The target is an intein from Tenacibaculum.

Target sequence: MEKLLLFCLFFCILQSCVSKQYLKKHGFSDDIKSIREEVYIVENNQKKILQTKTLKFTKNGRVKTSKTLDSLGNLIEKTEKRLWFEKRSYPNKLPYYCKTRWKPKQRERISCYTQKQYKQNEIIVHYTQNDMIDKIVDNFSTSYTHQYQYTNSELTKIVVTDKDNNLVDIIKVECISKDSKGNCLEQKKKYSSSGTIWITSFTFTYK

Starting binder: MSFRKDAKYFVEVVIGNEILAFGFKTEEDAEEFLEFAKKYGIMAVVGSKEDIEDFEDYLEDFYQFFLEE

Backbone model:
């Protein structure tokens, strides 16, 4: 009894270390090798480049590396996944080391630490039965919850609430155009709190 | 790049702002190394090769892996 119980507990812990596939949880097709994202803010009906992000994936659609640049091409963040740790590098400060633990009921806990093991942030990601993002809970600083809402399997709205369930923002999401494989090429987000409009253009490299 | 094929357990550590991995033939040796790392305040994770999806993809990076007892 006790030996079997300990054995089962050990197996559950080991199995909970597998993170969800990025392509699947974001509703992209599984044949993508890399994504380039160009994020724009809309001011006076003109798009203004804000940042560029490049993601490279494993054969199973997990992020292997990512690199984010500001509008001038300066590095903001670089991520590098290893066996269990993900290194997050920033200009002018020491890197963070993040690990993901799979939790029961379709959840992941992602925690980031300095090399000296000081916790820097933590989120809990909840997934739908189809392994898409259901909500993201900040478990470290703001305690905000980002609740994802889908219409016909497409993300259409993100509702942001605080720890007391008070409304913080509503983000309306629209895919403007899609490529021949059904992946979104241009996504518009409108932040109700500020009236701010962001547009993301996607460039895909397929396998 | 070929990795030591008889290593079945790995300890991944953070040293000098880098992530390093050490491979072991037995779980006992991996756990002993993990406890040693913890004793010296080194952040570490241990696990089986079979628990790592995409192991080969992550093995191809530019960082060296050290196979040690």
């Amino acid at each position: 009894m006790e030996k079997l119980l300990l054995f089962c507990l050990f197996f559950c812990i080991l199995q909970s270390c597998v993170s969800k596939q990025y392509l699947k949880k974001h509703g992209f097709s599984d044949d993508i090798k890399s994504i380039r994202e160009e994020v724009y803010i809309v001011e006076n009906n003109q798009k203004k480049i804000l940042q560029t992000k490049t993601l490279k994936f494993t054969k199973n659609g997990r992020v292997k590396t990512s690199k984010t640049l500001d509008s001038l091409g300066n590095l903001i963040e670089k991520t590098e996944k290893r066996l269990w740790f993900e290194k997050r590098s920033y200009p002018n400060k020491l890197p963070y080391y993040c690990k993901t633990r799979w939790k029961p009921k379709q959840r992941e806990r992602i925690s980031c630490y300095t090399q000296k093991q000081y916790k820097q942030n933590e989120i809990i990601v909840h997934y739908t039965q189809n392994d898409m993002i259901d909500k993201i809970v900040d478990n470290f600083s703001t305690s905000y919850t980002h609740q994802y809402q889908y219409t016909n399997s497409e993300l259409t709205k993100i509702v942001v609430t605080d720890k007391d369930n008070n409304l913080v923002d509503i983000i309306k999401v629209e895919c403007i155009s899609k490529d021949s494989k059904g992946n979104c090429l241009e996504q518009k987000k409108k932040y109700s709190s500020s009236g701010t409009i962001w547009i993301t253009s996607f460039t895909f490299t397929y396998k | 790049m070929s990795f030591r094929k008889d290593a079945k357990y790995f300890v991944e550590v953070v040293i000098g702002n880098e992530i390093l991995a050490f491979g072991f033939k037995t779980e006992e040796d991996a756990e002993e190394f993990l406890e040693f790392a913890k004793k010296y305040g080194i952040m570490a994770v241990v696990g089986s090769k079979e628990d790592i999806e995409d192991f080969e993809d992550y093995l191809e990076d530019f960082y060296q892996f050290f196979l040690e007892e």

All structures and binding effects described here are computed, not measured.

## Step 1

Q: Would V46L+D57E make a stronger or a weaker candidate for binding the target?

A: Stronger, the prediction suggests. Binder Asp57, in the second helix, rests on target Thr58 and reaches Lys64 through a backbone hydrogen bond. The longer Glu57 forms a salt bridge with that lysine and hydrogen-bonds to the target's Lys59 backbone. Binder position 46 makes little contact either way, so the extra reach is the likelier cause, though neither edit is tested alone. This variant becomes the parent sequence.

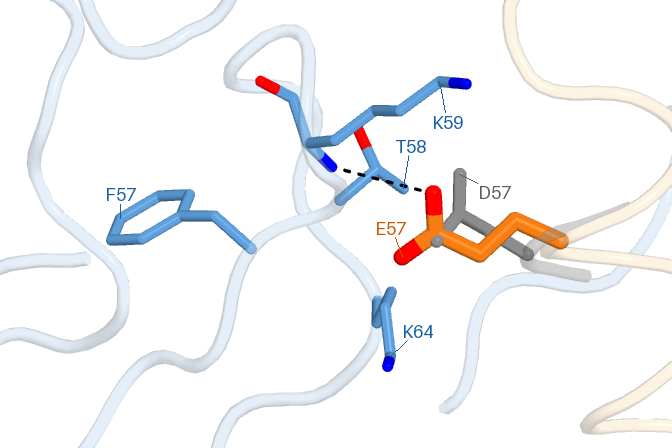
D57E beside target Thr58, Lys59 and Lys64, with the old side chain gray, the new one orange and target residues blue. These views use one predicted model apiece and draw its polar contacts as dashes; the text goes by what most predictions agree on, which may be fewer bonds.

## Step 2

Q: Is E12K+E18Q+A21T predicted to improve on the parent sequence?

A: No, it is a large setback, with no reliable binding arrangement. Binder Glu12, in the first strand, hydrogen-bonds to the backbone of the target's Leu83–Trp84–Phe85 loop. A carboxylate can accept bonds from backbone amides, which lysine's amine cannot. Gln18 also removes the binder charge that pairs with target Lys87, while binder Ala21 only grazes the target to begin with.

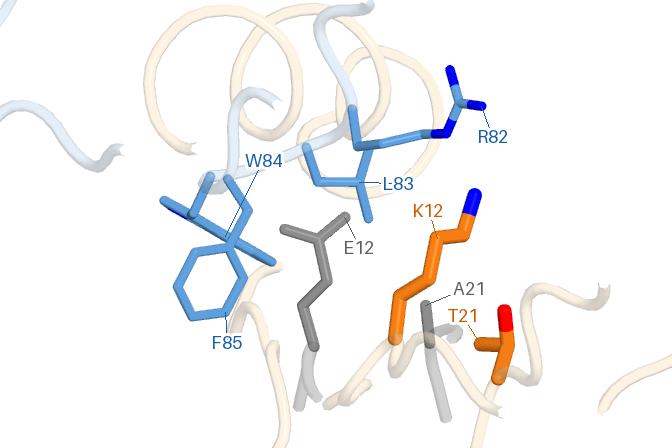
E12K and A21T overlaid on the parent pose, near target Arg82 through Phe85.

## Step 3

Q: Might F10T+V14I+E53Y weaken predicted binding?

A: Yes, greatly. Binder Glu53, in a loop, forms a salt bridge with target Arg62 and hydrogen-bonds to Gln21 and Asn60. Tyrosine still lies against the arginine but loses the charge pairing and the Gln21 bond. Binder Thr10 trades aromatic packing on target Trp84 for a hydrogen bond, while Ile14 keeps valine's partners. The lost charge and lost ring are both plausible causes.

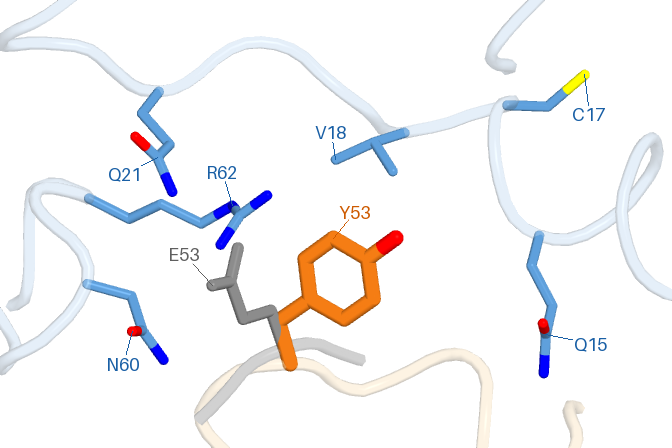
E53Y among target Val18, Gln21, Asn60 and Arg62.

## Step 4

Q: Is E12G+V14A+D61S expected to be harmful or helpful?

A: Very harmful, apparently, and no convincing complex emerges. Glycine removes the binder's Glu12 side chain, alanine shrinks the Val14 contact with target Phe85 and Tyr97, and serine cannot reproduce binder Asp61's salt bridge to target Lys64. Any of these could matter.

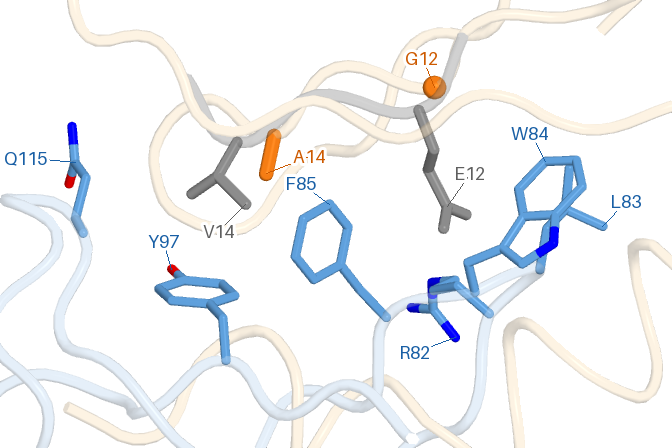
E12G and V14A overlaid on the parent pose, near target Leu83, Trp84, Phe85 and Tyr97.

## Step 5

Q: Would V13A+F55L bind more strongly or more weakly?

A: More weakly, by prediction. Binder Phe55, in the second helix, sits against target Leu83, which the smaller leucine only brushes. Binder Val13 has little target contact to lose. Thinner hydrophobic cover may explain the result, although binder Asn17 and Glu53 also lose contacts.

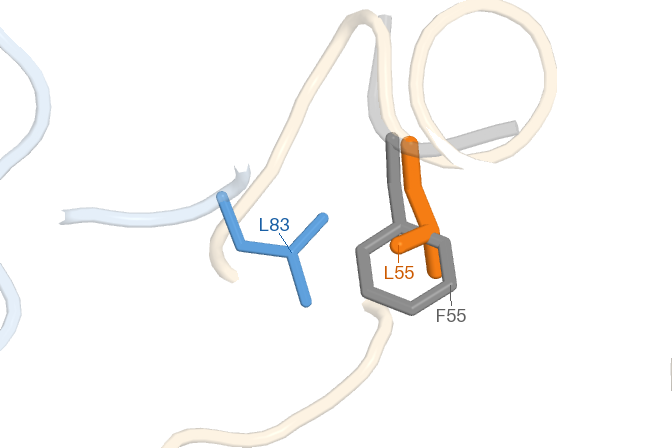
F55L beside target Leu83.

## Step 6

Q: Does E12Q+N17V+F55A come out as a predicted improvement?

A: No, it falls far behind, and its placement is uncertain. Glutamine keeps binder Glu12's shape but lacks its charge, probably weakening the hold on the target loop. Alanine also removes the binder's ring from target Leu83. Binder Asn17 bonds to target Lys87, Tyr97 and Gln115 through its backbone, which valine could bend differently.

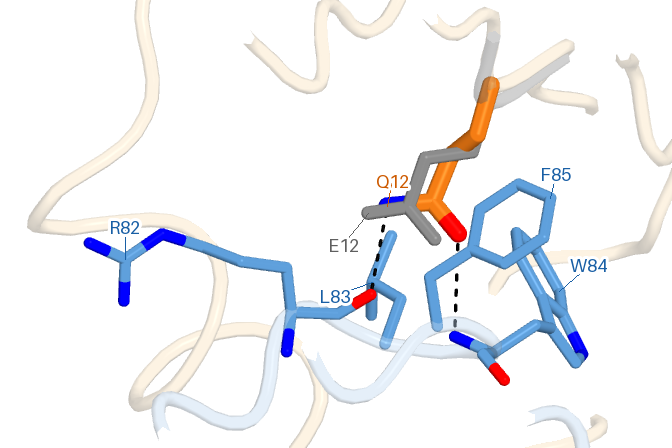
E12Q beside target Arg82 through Phe85.

## Step 7

Q: Could E12I+G16Q+F55K make this a weaker binder?

A: Yes, much weaker in the prediction, with no dependable pose. An isoleucine side chain at binder position 12 cannot hydrogen-bond to the target loop, and binder Lys55 would bring a charge toward the nonpolar target Leu83. Binder Gly16 hardly meets the target, but glutamine might strain its loop.

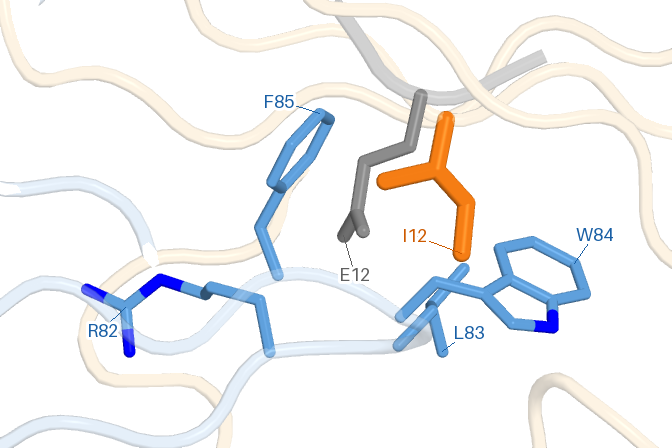
E12I overlaid on the parent pose, near target Arg82 through Phe85.

## Step 8

Q: Should we expect E12W+G16S+G41H to harm or help?

A: To harm, severely; the binder finds no credible position. Tryptophan puts a bulky ring where binder Glu12 meets the target backbone. The other edits replace binder loop glycines, including Gly41, whose backbone bonds to target Gln117. Crowding and altered loop shape may both contribute.

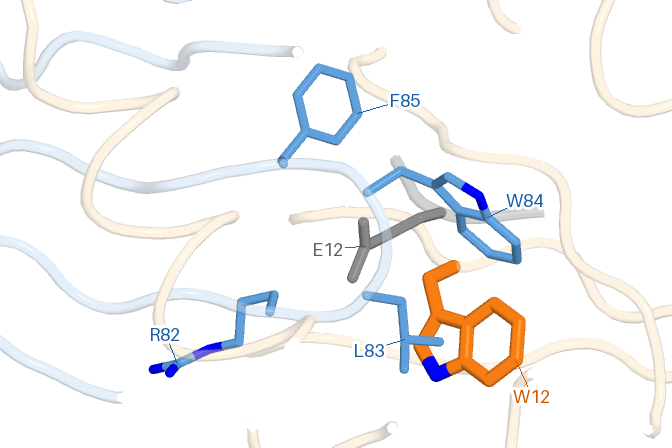
E12W overlaid on the parent pose, near target Arg82 through Phe85.

## Step 9

Q: Is E12L+M43P a stronger or a weaker candidate?

A: Far weaker, it seems, with no trustworthy complex predicted. Leucine is near binder Glu12 in size but has no polar tip. The binder's flexible Met43 extends from a loop onto target Phe85, Tyr97, Tyr113 and Gln117, a surface that short, rigid proline is unlikely to cover.

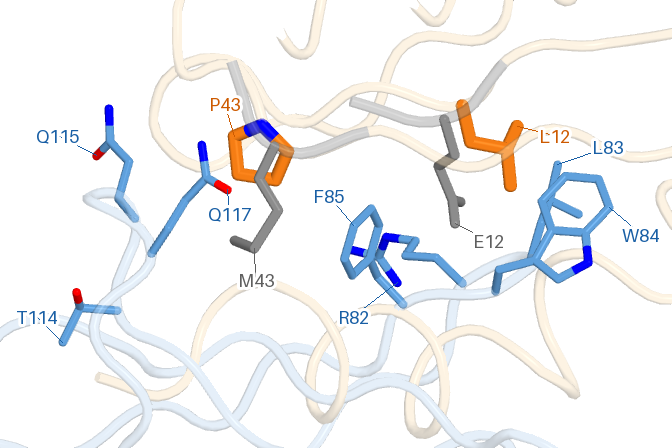
E12L and M43P overlaid on the parent pose, near target Leu83, Trp84, Phe85 and Gln117.

## Step 10

Q: Is E18D+I52E+E57D computed to beat the parent sequence?

A: No, it does much worse, and the binder shifts. Shortening binder residues 18 and 57 costs their salt bridges to target Lys87 and Lys64. Binder Ile52 nestles against target Leu83 and Trp84, whereas Glu52 largely loses that contact, perhaps because charge suits this nonpolar patch poorly. The starting binder also has Asp57, so that reversal is unlikely to explain everything.

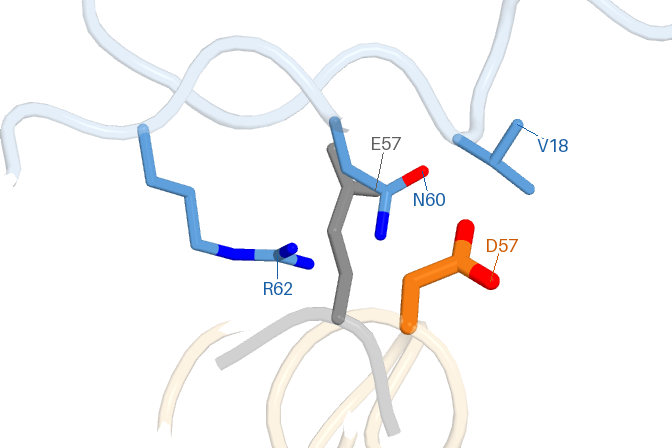
E57D near target Val18, Asn60 and Arg62, with the old binder overlaid on the new pose.

## Step 11

Q: Would E18P+S48L+L59F reduce predicted binding?

A: Yes, it would. Proline removes binder Glu18's salt bridge to target Lys87 and may distort the second strand, since neighbouring Asn17 and Ile19 lose contacts too. Binder positions 48 and 59 have at most glancing target contact before and after, making the proline the leading suspect.

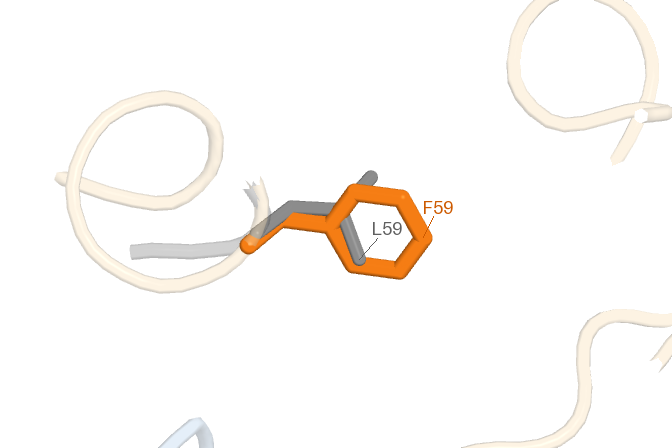
L59F, with the old binder overlaid on the new pose and no target residue near enough to draw.

## Step 12

Q: Is E18V+E53H harmful or helpful in the prediction?

A: Very harmful, and the binder moves. Its salt bridges from positions 18 and 53 to target Lys87 and Arg62 disappear. Binder His53 instead meets target Cys17 and Val18, while binder Glu57 takes over Arg62. As in step 3, a ring seems a poor substitute for Glu53, though again another edit could contribute.

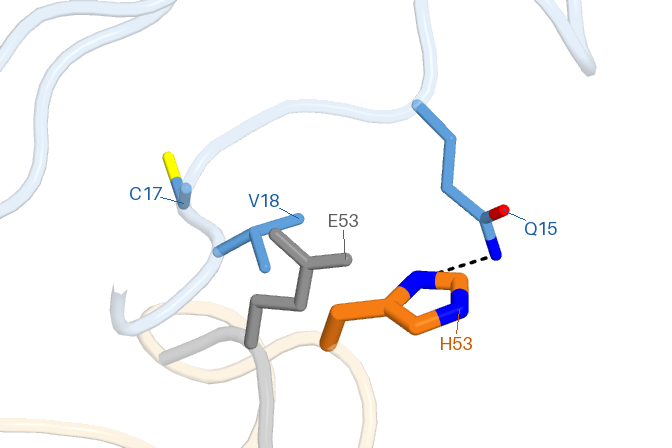
E53H near target Gln15, Cys17 and Val18, with the old binder overlaid on the new pose.

## Step 13

Q: Would V14G+I19D give a stronger or a weaker candidate?

A: A much weaker one, by prediction, without a well-defined complex. Binder Val14 and Ile19, on the first and second strands, both press against target Phe85 and Tyr97. Glycine would leave a gap and aspartate would put charge against those rings, probably undoing a shared hydrophobic patch.

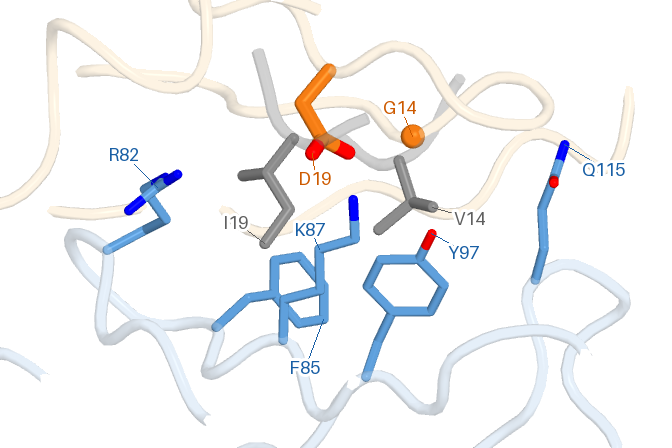
V14G and I19D overlaid on the parent pose, near target Phe85, Lys87 and Tyr97.

## Step 14

Q: Does the prediction rate E18M+M43A+S48G an improvement?

A: No, a major decline, with no secure placement. Binder Met18 cannot pair its side chain with target Lys87's charge, and Ala43 is probably too short to cover target Phe85, Tyr97 and Tyr113. Binder Ser48 offers little contact to lose, although glycine could loosen its strand.

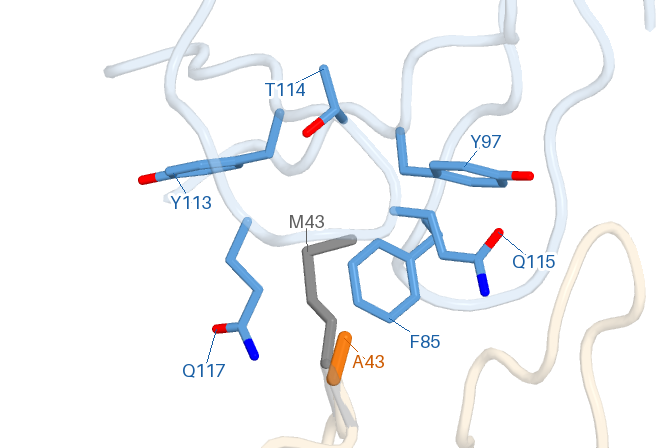
M43A overlaid on the parent pose, near target Phe85, Tyr97, Tyr113 and Gln117.

## Step 15

Q: Might S48L+I52N+Y58L make this a weaker binder?

A: Not weaker; it is predicted to be stronger. Binder Asn52 keeps isoleucine's contact with target Trp84, adds Val18 and hydrogen-bonds to the Leu83 backbone. Binder Leu58 gives up tyrosine's contacts with target Thr58 and Val63, keeps Lys64 and Lys81, and reaches the Leu83 side chain. Together they plausibly satisfy both the polar and nonpolar parts of that residue. Binder Leu48 now meets target Gln15, which it does not in step 11. No single edit can take the credit, and all three are kept.

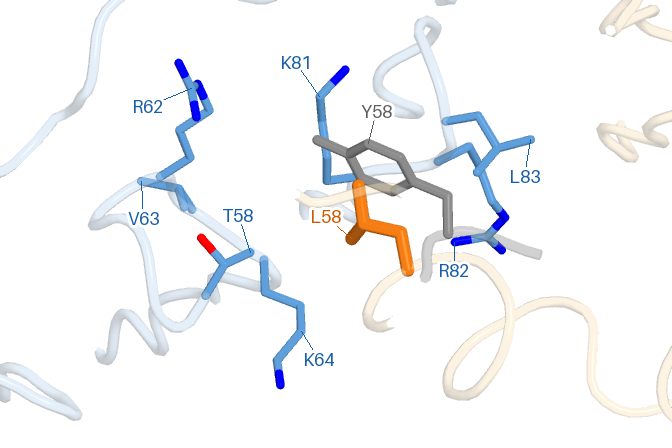
Y58L among target Thr58, Val63, Lys64, Lys81 and Leu83.

## What the predictions favor

The best design overall carries V46L+S48L+I52N+D57E+Y58L.

Final binder: MSFRKDAKYFVEVVIGNEILAFGFKTEEDAEEFLEFAKKYGIMAVLGLKEDNEDFEELLEDFYQFFLEE

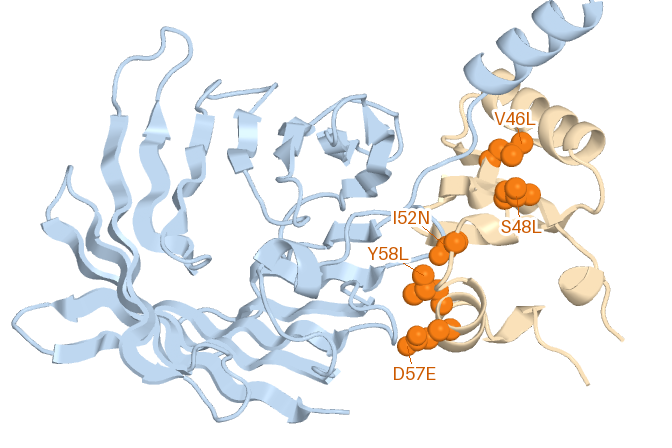
The final complex, with the target pale blue, the binder pale orange and side chains that differ from the start as orange spheres.

The predictions favor a binder that grips the target's Leu83–Trp84–Phe85 loop by both backbone and side chains. Binder Glu12 and the neutral, polar Asn52 supply the hydrogen bonds. Every variant replacing Glu12 fares far worse, though each carries other edits.

Around these bonds, the binder appears to need substantial hydrophobic side chains: Phe10, Phe55 and Leu58 against target Leu83 or Trp84, and Val14, Ile19 and Met43 against target Phe85 and Tyr97. The target's basic residues call for acids, with binder Glu53 and Asp54 at Arg62, and Glu57 and Asp61 at Lys64. Binder Glu18 also seems worth keeping, although its bridge to target Lys87 is not among the final design's confident contacts.

The predictions discourage shrinking or charging the hydrophobic contacts, putting rings in place of Glu53, and introducing proline at binder positions 18 or 43.